# Designing a minibinder for P53 and DNA damage-regulated protein 1

Our target is P53 and DNA damage-regulated protein 1, from Chlamydomonadales.

Target sequence: MGTTMLKLQDALSETERLGERFLDVRAQMVALDKQRQENREALTAVRKQQDDKVWLQRGSTGLWKLPKQRAIEHLEQDQKHIDQQLDELTRELKKLTALLADKGAGPAVGPGMLNAMLHLRDTEAERDSDDEDD

Starting binder: MKPIDPKDLEGLSDEELERRLREATAEAKAALAASPEYAPPAEDAEGVLLFENLSGRIIVLPDPEPDEDGVPSPALVREFLRLVRR

Backbone model:
Amino acid sequence: MGTTMLKLQDALSETERLGERFLDVRAQMVALDKQRQENREALTAVRKQQDDKVWLQRGSTGLWKLPKQRAIEHLEQDQKHIDQQLDELTRELKKLTALLADKGAGPAVGPGMLNAMLHLRDTEAERDSDDEDD
Amino acid sequence: MKPIDPKDLEGLSDEELERRLREATAEAKAALAASPEYAPPAEDAEGVLLFENLSGRIIVLPDPEPDEDGVPSPALVREFLRLVRR
Repeated sequence: MGTTMLKLQDALSETERLGERFLDVRAQMVALDKQRQENREALTAVRKQQDDKVWLQRGSTGLWKLPKQRAIEHLEQDQKHIDQQLDELTRELKKLTALLADKGAGPAVGPGMLNAMLHLRDTEAERDSDDEDD
Repeated sequence: MKPIDPKDLEGLSDEELERRLREATAEAKAALAASPEYAPPAEDAEGVLLFENLSGRIIVLPDPEPDEDGVPSPALVREFLRLVRR
């Protein structure tokens, strides 16, 4: 009885941990995909410039003036890094999906479980980060 | 070195903005010279302005007239601010 109850409590805790990781991985993939799209748009904008140099700002860094070719190289290198991160997260998401299904939580990772996890995170429902609500 | 709050630039005349940008550019150049770990995106990039956190957007602007001092024109900065608000 006590050993069986401890095993059940451990299994439920592990399932919750895996579900939280699953949602976190998915949120990271959404953010990276948005960055990849912005990189693609930035590359198009840089390539359309007729001048030898462009002004570039990425995120909260400074606004930098650099040669157009250097801006292209920088953005292309960043794009490769993003693609590698997305590949890694895709493999992790598949692993988490299989682990959750093995615990009988596959259907429970659907909209209801996602809403519950988002509700716990949404205790500070502010306007910040409104571009991508999870 | 303190990033520029874009709201501090609103309402400035072109003359006031030019003076503010020249000062900020000089501060940025001094900070780069004093702090080698503050790395530009490329070795031949010129650091000009540090703006307050802008939510990860990528902004690309033309350079139609080269500045002698590496100071962006008021027109360029106003266009930058317009894009940031999008």

The complexes we look at are all modelled, and every binding outcome is a prediction drawn from them, not a measurement.

## Around the target's Trp64 and Gln57

We begin with the binder mutations Leu32Met and Arg57Phe, a candidate predicted to bind worse than the start. Methionine rests against the target's Trp64, as leucine does. Binder Arg57, in a loop, only grazes the target, whereas phenylalanine lies against target Lys34 and Glu38 and makes backbone hydrogen bonds to its Gln57 and Gly59. However, binder Ile58 loses target Ala42, which may offset those gains. The start remains the running best.

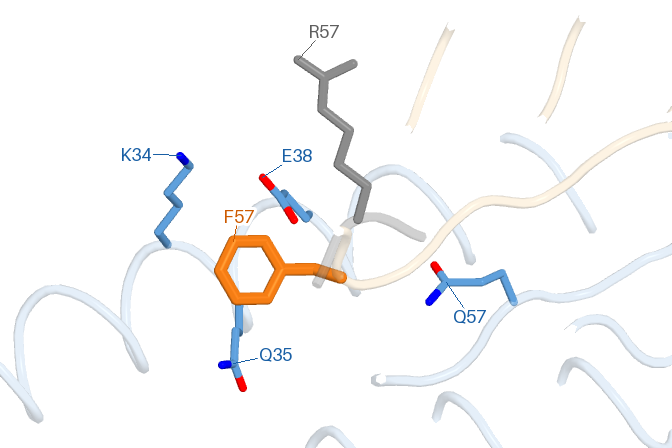
Arg57Phe, with the old side chain gray, the new one orange, and target Lys34, Gln35, Glu38 and Gln57 blue. These views use one predicted model apiece and draw its polar contacts as dashes; the text counts only contacts that most of the models share.

Next come Ala45Phe and Phe80Tyr, and computed binding goes up. The loop alanine only brushes the target, while phenylalanine settles against target Trp64. In the binder's second helix, tyrosine keeps the ring's contacts with target Gln57 and Leu63 and adds a hydrogen bond to that glutamine, plausibly through its hydroxyl. Either mutation could be responsible, and both enter the running best.

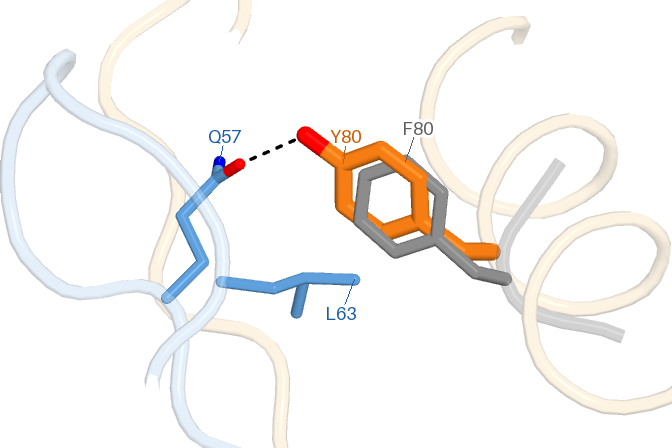
Phe80Tyr beside target Gln57 and Leu63.

With Pro41Ser, Ile58Pro and Ile59Phe, predicted binding is reduced. Binder positions 58 and 59 keep their partners, but serine gives up the proline's contacts with target Trp64, Leu66 and His74. Its loop neighbours Pro40, Ala42 and Asp44 lose contacts too. A small polar residue may suit this largely nonpolar patch poorly, though we cannot separate the mutations.

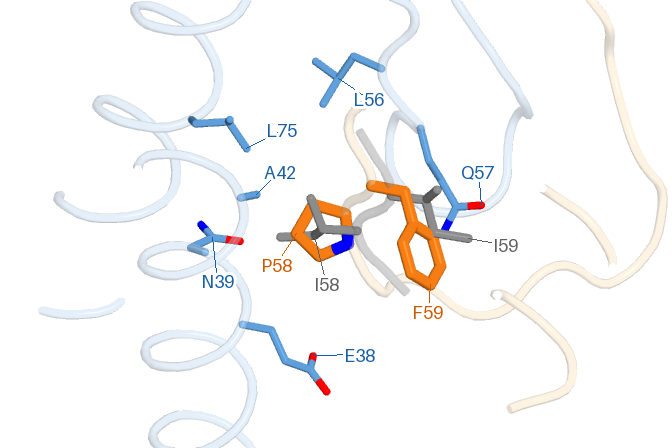
Ile58Pro and Ile59Phe near target Glu38, Asn39, Ala42 and Gln57.

## The paired strands and their flanking loops

Now take Pro41Glu, Glu46Lys and Leu54Val. This candidate is predicted to bind far worse. It cannot be placed reliably on the target, so we reason from the running best. There Glu46, on the binder's first strand, forms salt bridges with target Lys53 and Lys65, which would probably repel a lysine. Glu41 also brings charge toward target Trp64, and Val54 shortens a side chain touching target Ser60 and Gly62.

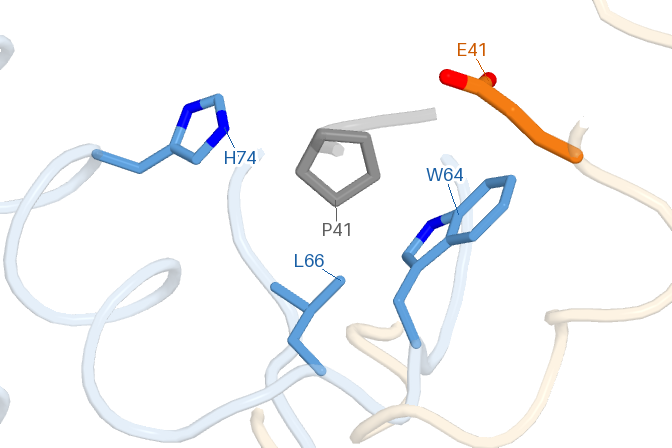
Pro41Glu, laid onto the earlier pose, with target Trp64, Leu66 and His74.

Pro41Ala, Phe51Tyr and Ile59Tyr send computed binding sharply down, leaving the complex uncertain. Binder Ile59, on the second strand, meets target Gln57 through both packing and a backbone hydrogen bond, and a bulky tyrosine might disturb that pairing. Alanine also offers less surface than proline, while binder Phe51 has little contact to lose.

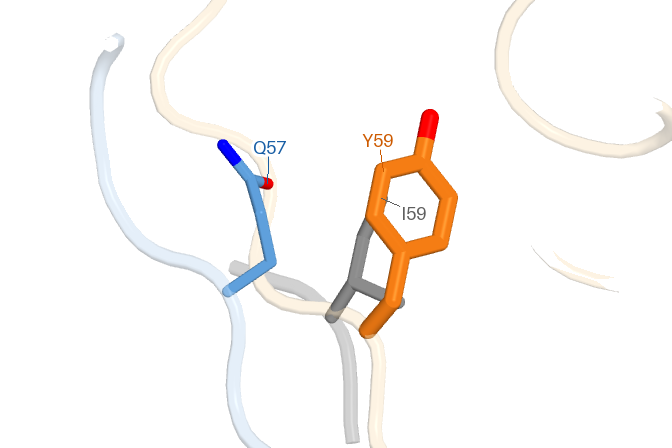
Ile59Tyr next to target Gln57.

Our next candidate, Val60Asp with Asp63Glu, is far inferior by the score, and its position is unresolved. Binder Val60 nestles against Ala42, Ala45 and Val46 on a target helix, where burying a carboxylate would probably be costly. Binder Asp63 has a hydrogen bond to target Trp55 and a salt bridge to target Lys65; glutamate keeps the charge but changes the reach.

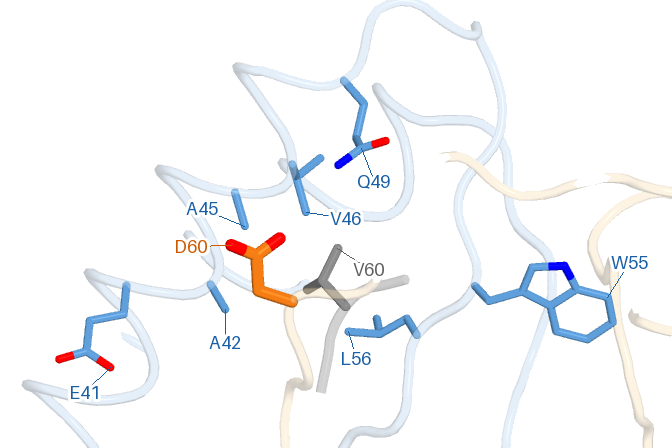
Val60Asp, overlaid on the earlier pose, facing target Ala42, Ala45 and Val46.

For Leu49Met and Ile58Tyr, predicted binding is greatly reduced, with no dependable structure. Binder Leu49 pairs its backbone with target Leu63, something methionine could in principle preserve. Binder Ile58 lies against the target helix at Glu38, Asn39 and Ala42, where tyrosine may simply be too large.

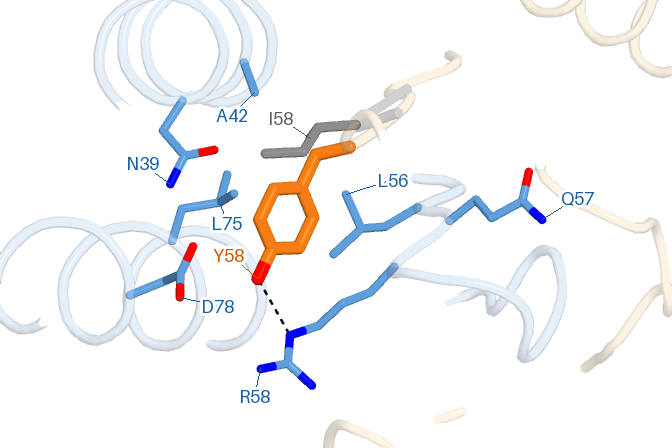
Ile58Tyr among target Asn39, Ala42, Leu56 and Leu75.

Consider Glu46Asp, Val48Ala and Ile59His: computed binding falls steeply, and the placement is doubtful. Aspartate stays negative but may fall short of the target's lysines. Alanine trims a side chain that touches target Trp64, and histidine puts a polar ring opposite target Gln57. Valine and isoleucine also favor strands, so replacing them could weaken the pairing.

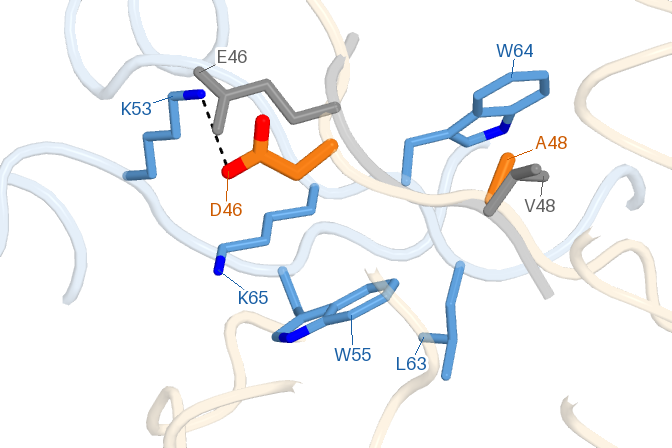
Glu46Asp and Val48Ala with target Lys53, Trp64 and Lys65.

## Around the target's Trp55 and along its strands

The candidate with Glu43Tyr, Phe51Val and Leu76Pro is predicted to bind much worse, and no clear arrangement emerges. Binder Glu43 and Phe51 only skim the target, but Leu76 leans on target Trp55 from the second helix. Proline tends to break helices, making it our likeliest suspect.

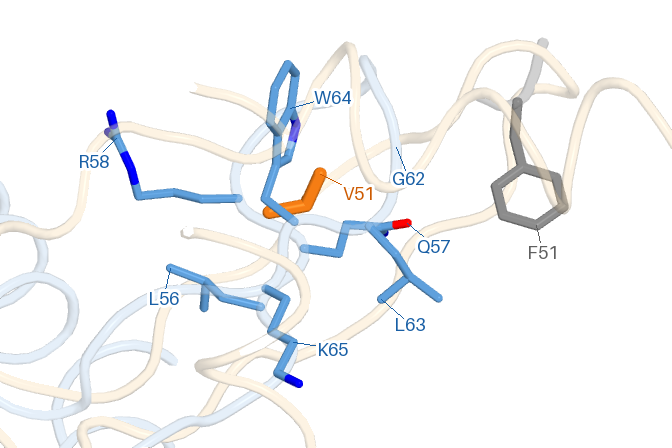
Phe51Val, set onto the earlier pose, near target Gln57, Gly62 and Leu63.

Pair Glu46Lys with Leu61Arg, and computed binding drops a long way, without a trustworthy complex. Again a lysine replaces the acidic partner of target Lys53 and Lys65. Binder Leu61 shares a backbone hydrogen bond with target Trp55, and arginine there adds more positive charge near that basic surface, probably unfavorably.

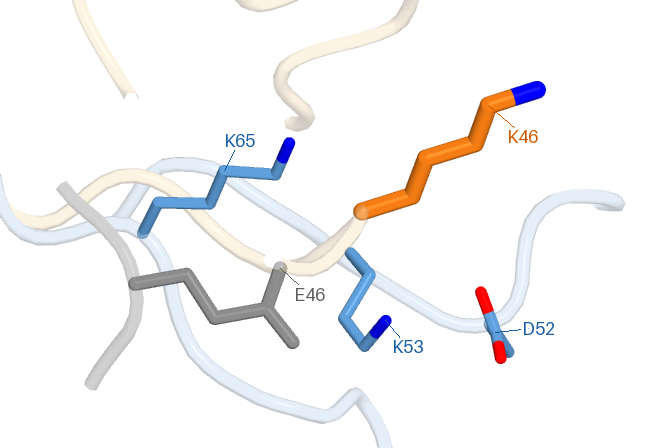
Glu46Lys, superimposed on the earlier pose, with target Asp52, Lys53 and Lys65.

Pro40Asp with Gly70Arg is inferior by the score. Arginine, like glycine, scarcely reaches target Trp55. Aspartate loses the proline's contact with target Trp64, and binder Pro41 comes away from target Trp64, Leu66 and His74. Binder Leu61 gains target Leu63, but the added charge or flexibility may unsettle the loop around position 40.

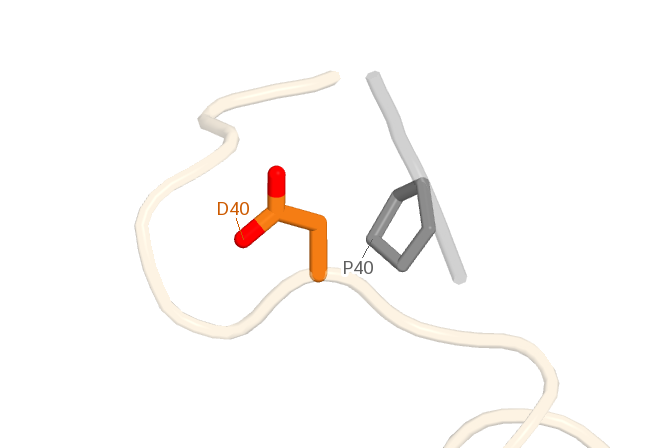
Pro40Asp, with the old binder laid onto the new pose and no target residue near enough to draw.

Turning to Arg57Asn and Pro62Tyr, we find predicted binding strongly reduced and the binder's location unclear. Binder Arg57 makes a backbone hydrogen bond to target Gln57, while Pro62 hardly meets target Gln49 and Trp55. These modest contacts do not explain so large a drop.

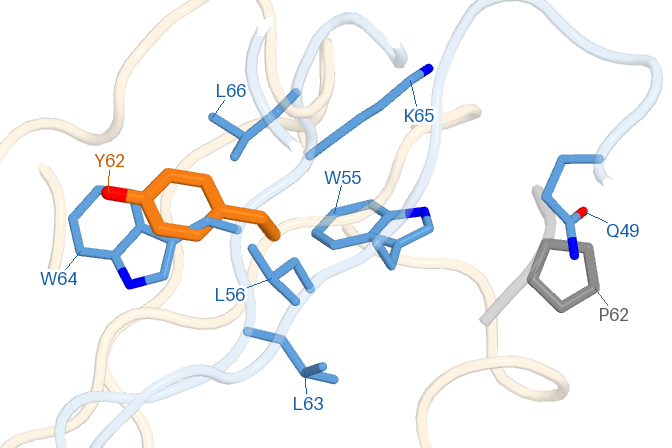
Pro62Tyr, laid onto the earlier pose, near target Gln49 and Trp55.

Pro62Thr, Pro72Leu and Tyr80Met together are predicted to bind far worse, again without a reliable structure. Methionine has neither the ring nor the hydroxyl that binder Tyr80 offers to target Gln57 and Leu63. Replacing binder Pro72 may also reshape a loop resting on target Trp55.

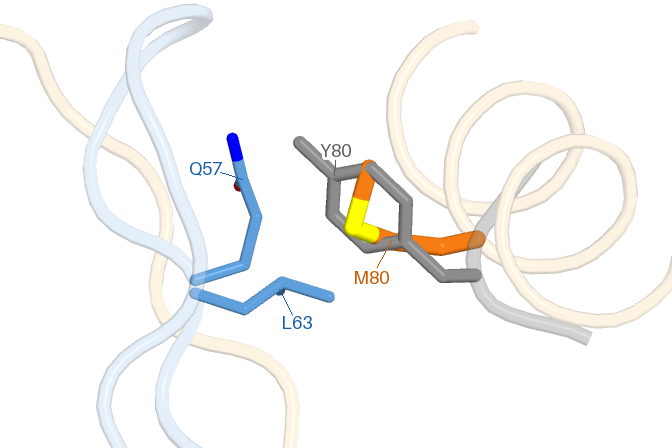
Tyr80Met alongside target Gln57 and Leu63.

With Val48Trp and Ile58Ser, computed binding goes down heavily, and we cannot trust the modelled arrangement. Tryptophan may crowd target Trp64 where valine fits. Serine, meanwhile, offers little nonpolar surface to the target helix around Ala42.

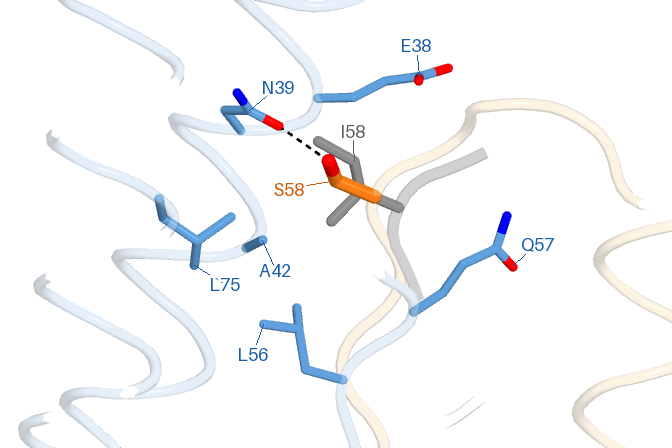
Ile58Ser opposite target Glu38, Asn39 and Ala42.

Glu46Tyr and Leu61Ala give a candidate far inferior by the score, with no settled placement. Neutral tyrosine cannot replace the salt bridges to the target's lysines. Alanine could still pair its backbone with target Trp55, but may support the binder's strand less well.

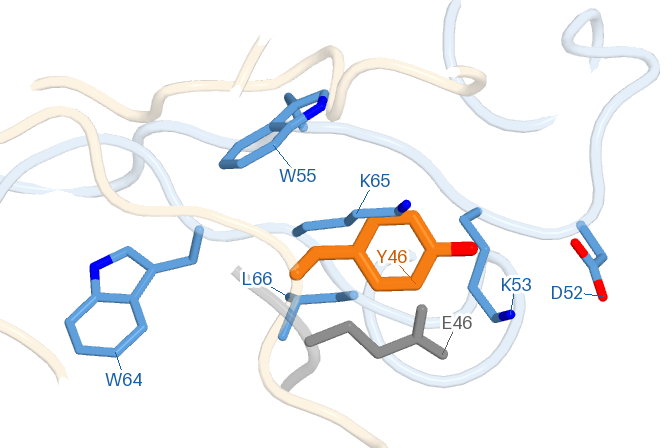
Glu46Tyr, overlaid on the earlier pose, with target Lys53, Trp55 and Lys65.

## The target's helices and the Trp64 patch

Now we combine Pro41Phe, Ile58Pro and Pro62Asn, and predicted binding is improved. Asparagine turns a marginal loop contact into a hydrogen bond with target Asp51. Binder Pro58 keeps target Glu38 and Ala42 but loses Asn39. Binder Phe41 finds no consistent partner, and its neighbours Pro40, Ala42 and Asp44 shed contacts. We saw Ile58Pro and similar loop losses in the inferior Pro41Ser candidate, so the new hydrogen bond is an appealing, if unproven, explanation. All three mutations join the running best.

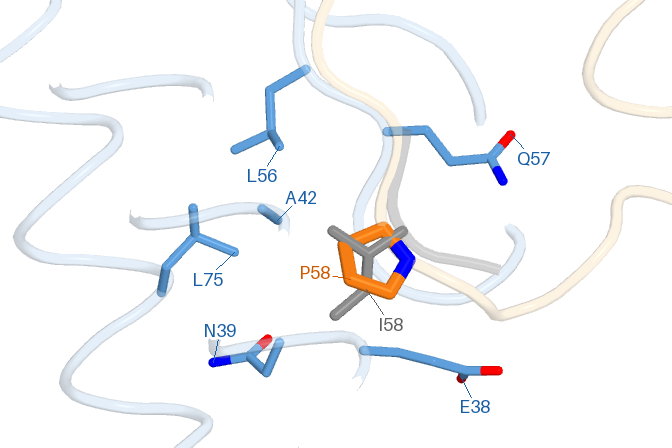
Ile58Pro beside target Glu38, Asn39 and Ala42.

Add Leu32Val and Val84Leu, and the candidate is predicted to bind better. Valine, in the binder's first helix, keeps the contact with target Trp64. Leu84, in the second, just reaches target Gln57, where valine has no lasting contact. Binder Phe41 now lies against target Arg58 and Trp64, although binder Phe45 loses target Leu66 and binder Ser55 loses a backbone hydrogen bond to target Gln57. The benefit may therefore come from indirect repacking. We carry both mutations forward.

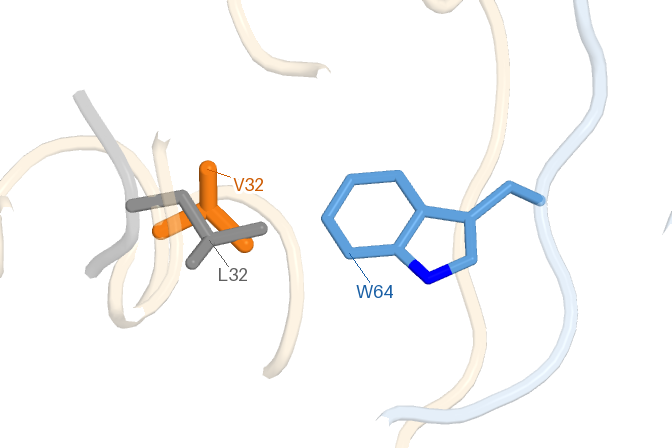
Leu32Val next to target Trp64.

With Phe41Met, Leu49Trp and Leu61Ile, computed binding plunges and the complex becomes uncertain. Methionine removes a ring lying among target Arg58, Trp64, Leu66 and His74. The other mutations alter strand residues paired with target Leu63 and Trp55, where extra bulk or different branching might interfere.

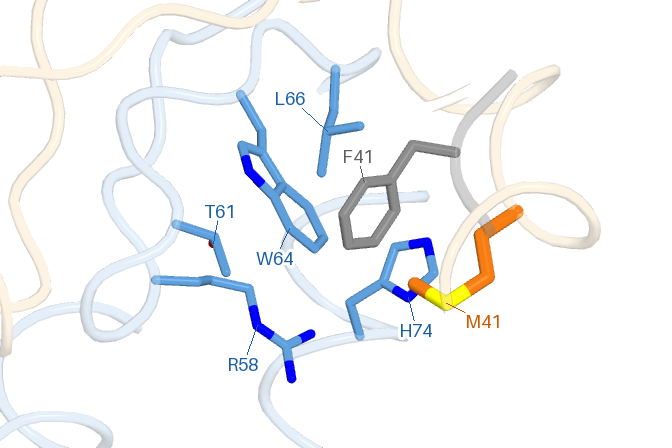
Phe41Met among target Arg58, Trp64, Leu66 and His74.

## The whole interface

Our overall best carries Leu32Val, Pro41Phe, Ala45Phe, Ile58Pro, Pro62Asn, Phe80Tyr and Val84Leu. It is predicted to bind far better than the start, with a confidently modelled interface.

Final binder: MKPIDPKDLEGLSDEELERRLREATAEAKAAVAASPEYAPFAEDFEGVLLFENLSGRPIVLNDPEPDEDGVPSPALVREYLRLLRR

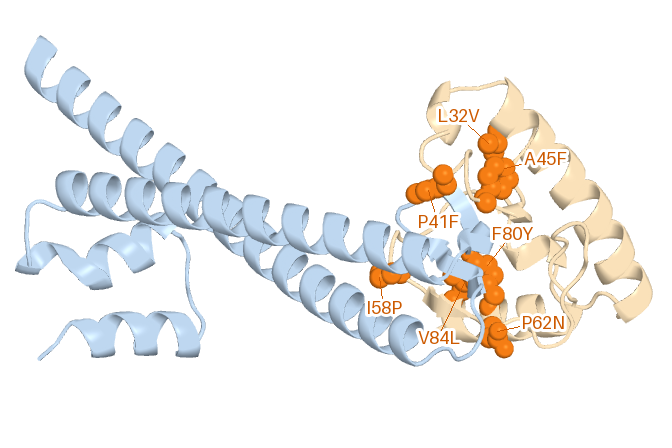
The final complex, with the target pale blue, the binder pale orange, and side chains that differ from the start as orange spheres.

So what does this target want? Every candidate combines mutations, so individual preferences remain inferences. The predictions favor binder strands that pair backbones with target Leu63 and Lys65 on one side and Trp55 and Gln57 on the other. Those strands do best with aliphatic Val48, Leu49, Ile59 and Leu61, a nonpolar Val60 against the target helix, and Glu46 facing the target's lysines.

Around target Trp64, the predictions favor a compact nonpolar residue at binder position 32 and aromatic rings at 41 and 45. Elsewhere they favor binder Tyr80 at target Gln57, binder Pro72 and Leu76 on target Trp55, and binder Asp44 opposite target Arg70. Binder position 58 accommodates proline or isoleucine, and position 62 accepts asparagine.

They argue against positive charge near the target's lysines, charge on its nonpolar patches, proline within the binder's second helix, and changes of size or shape along the paired strands.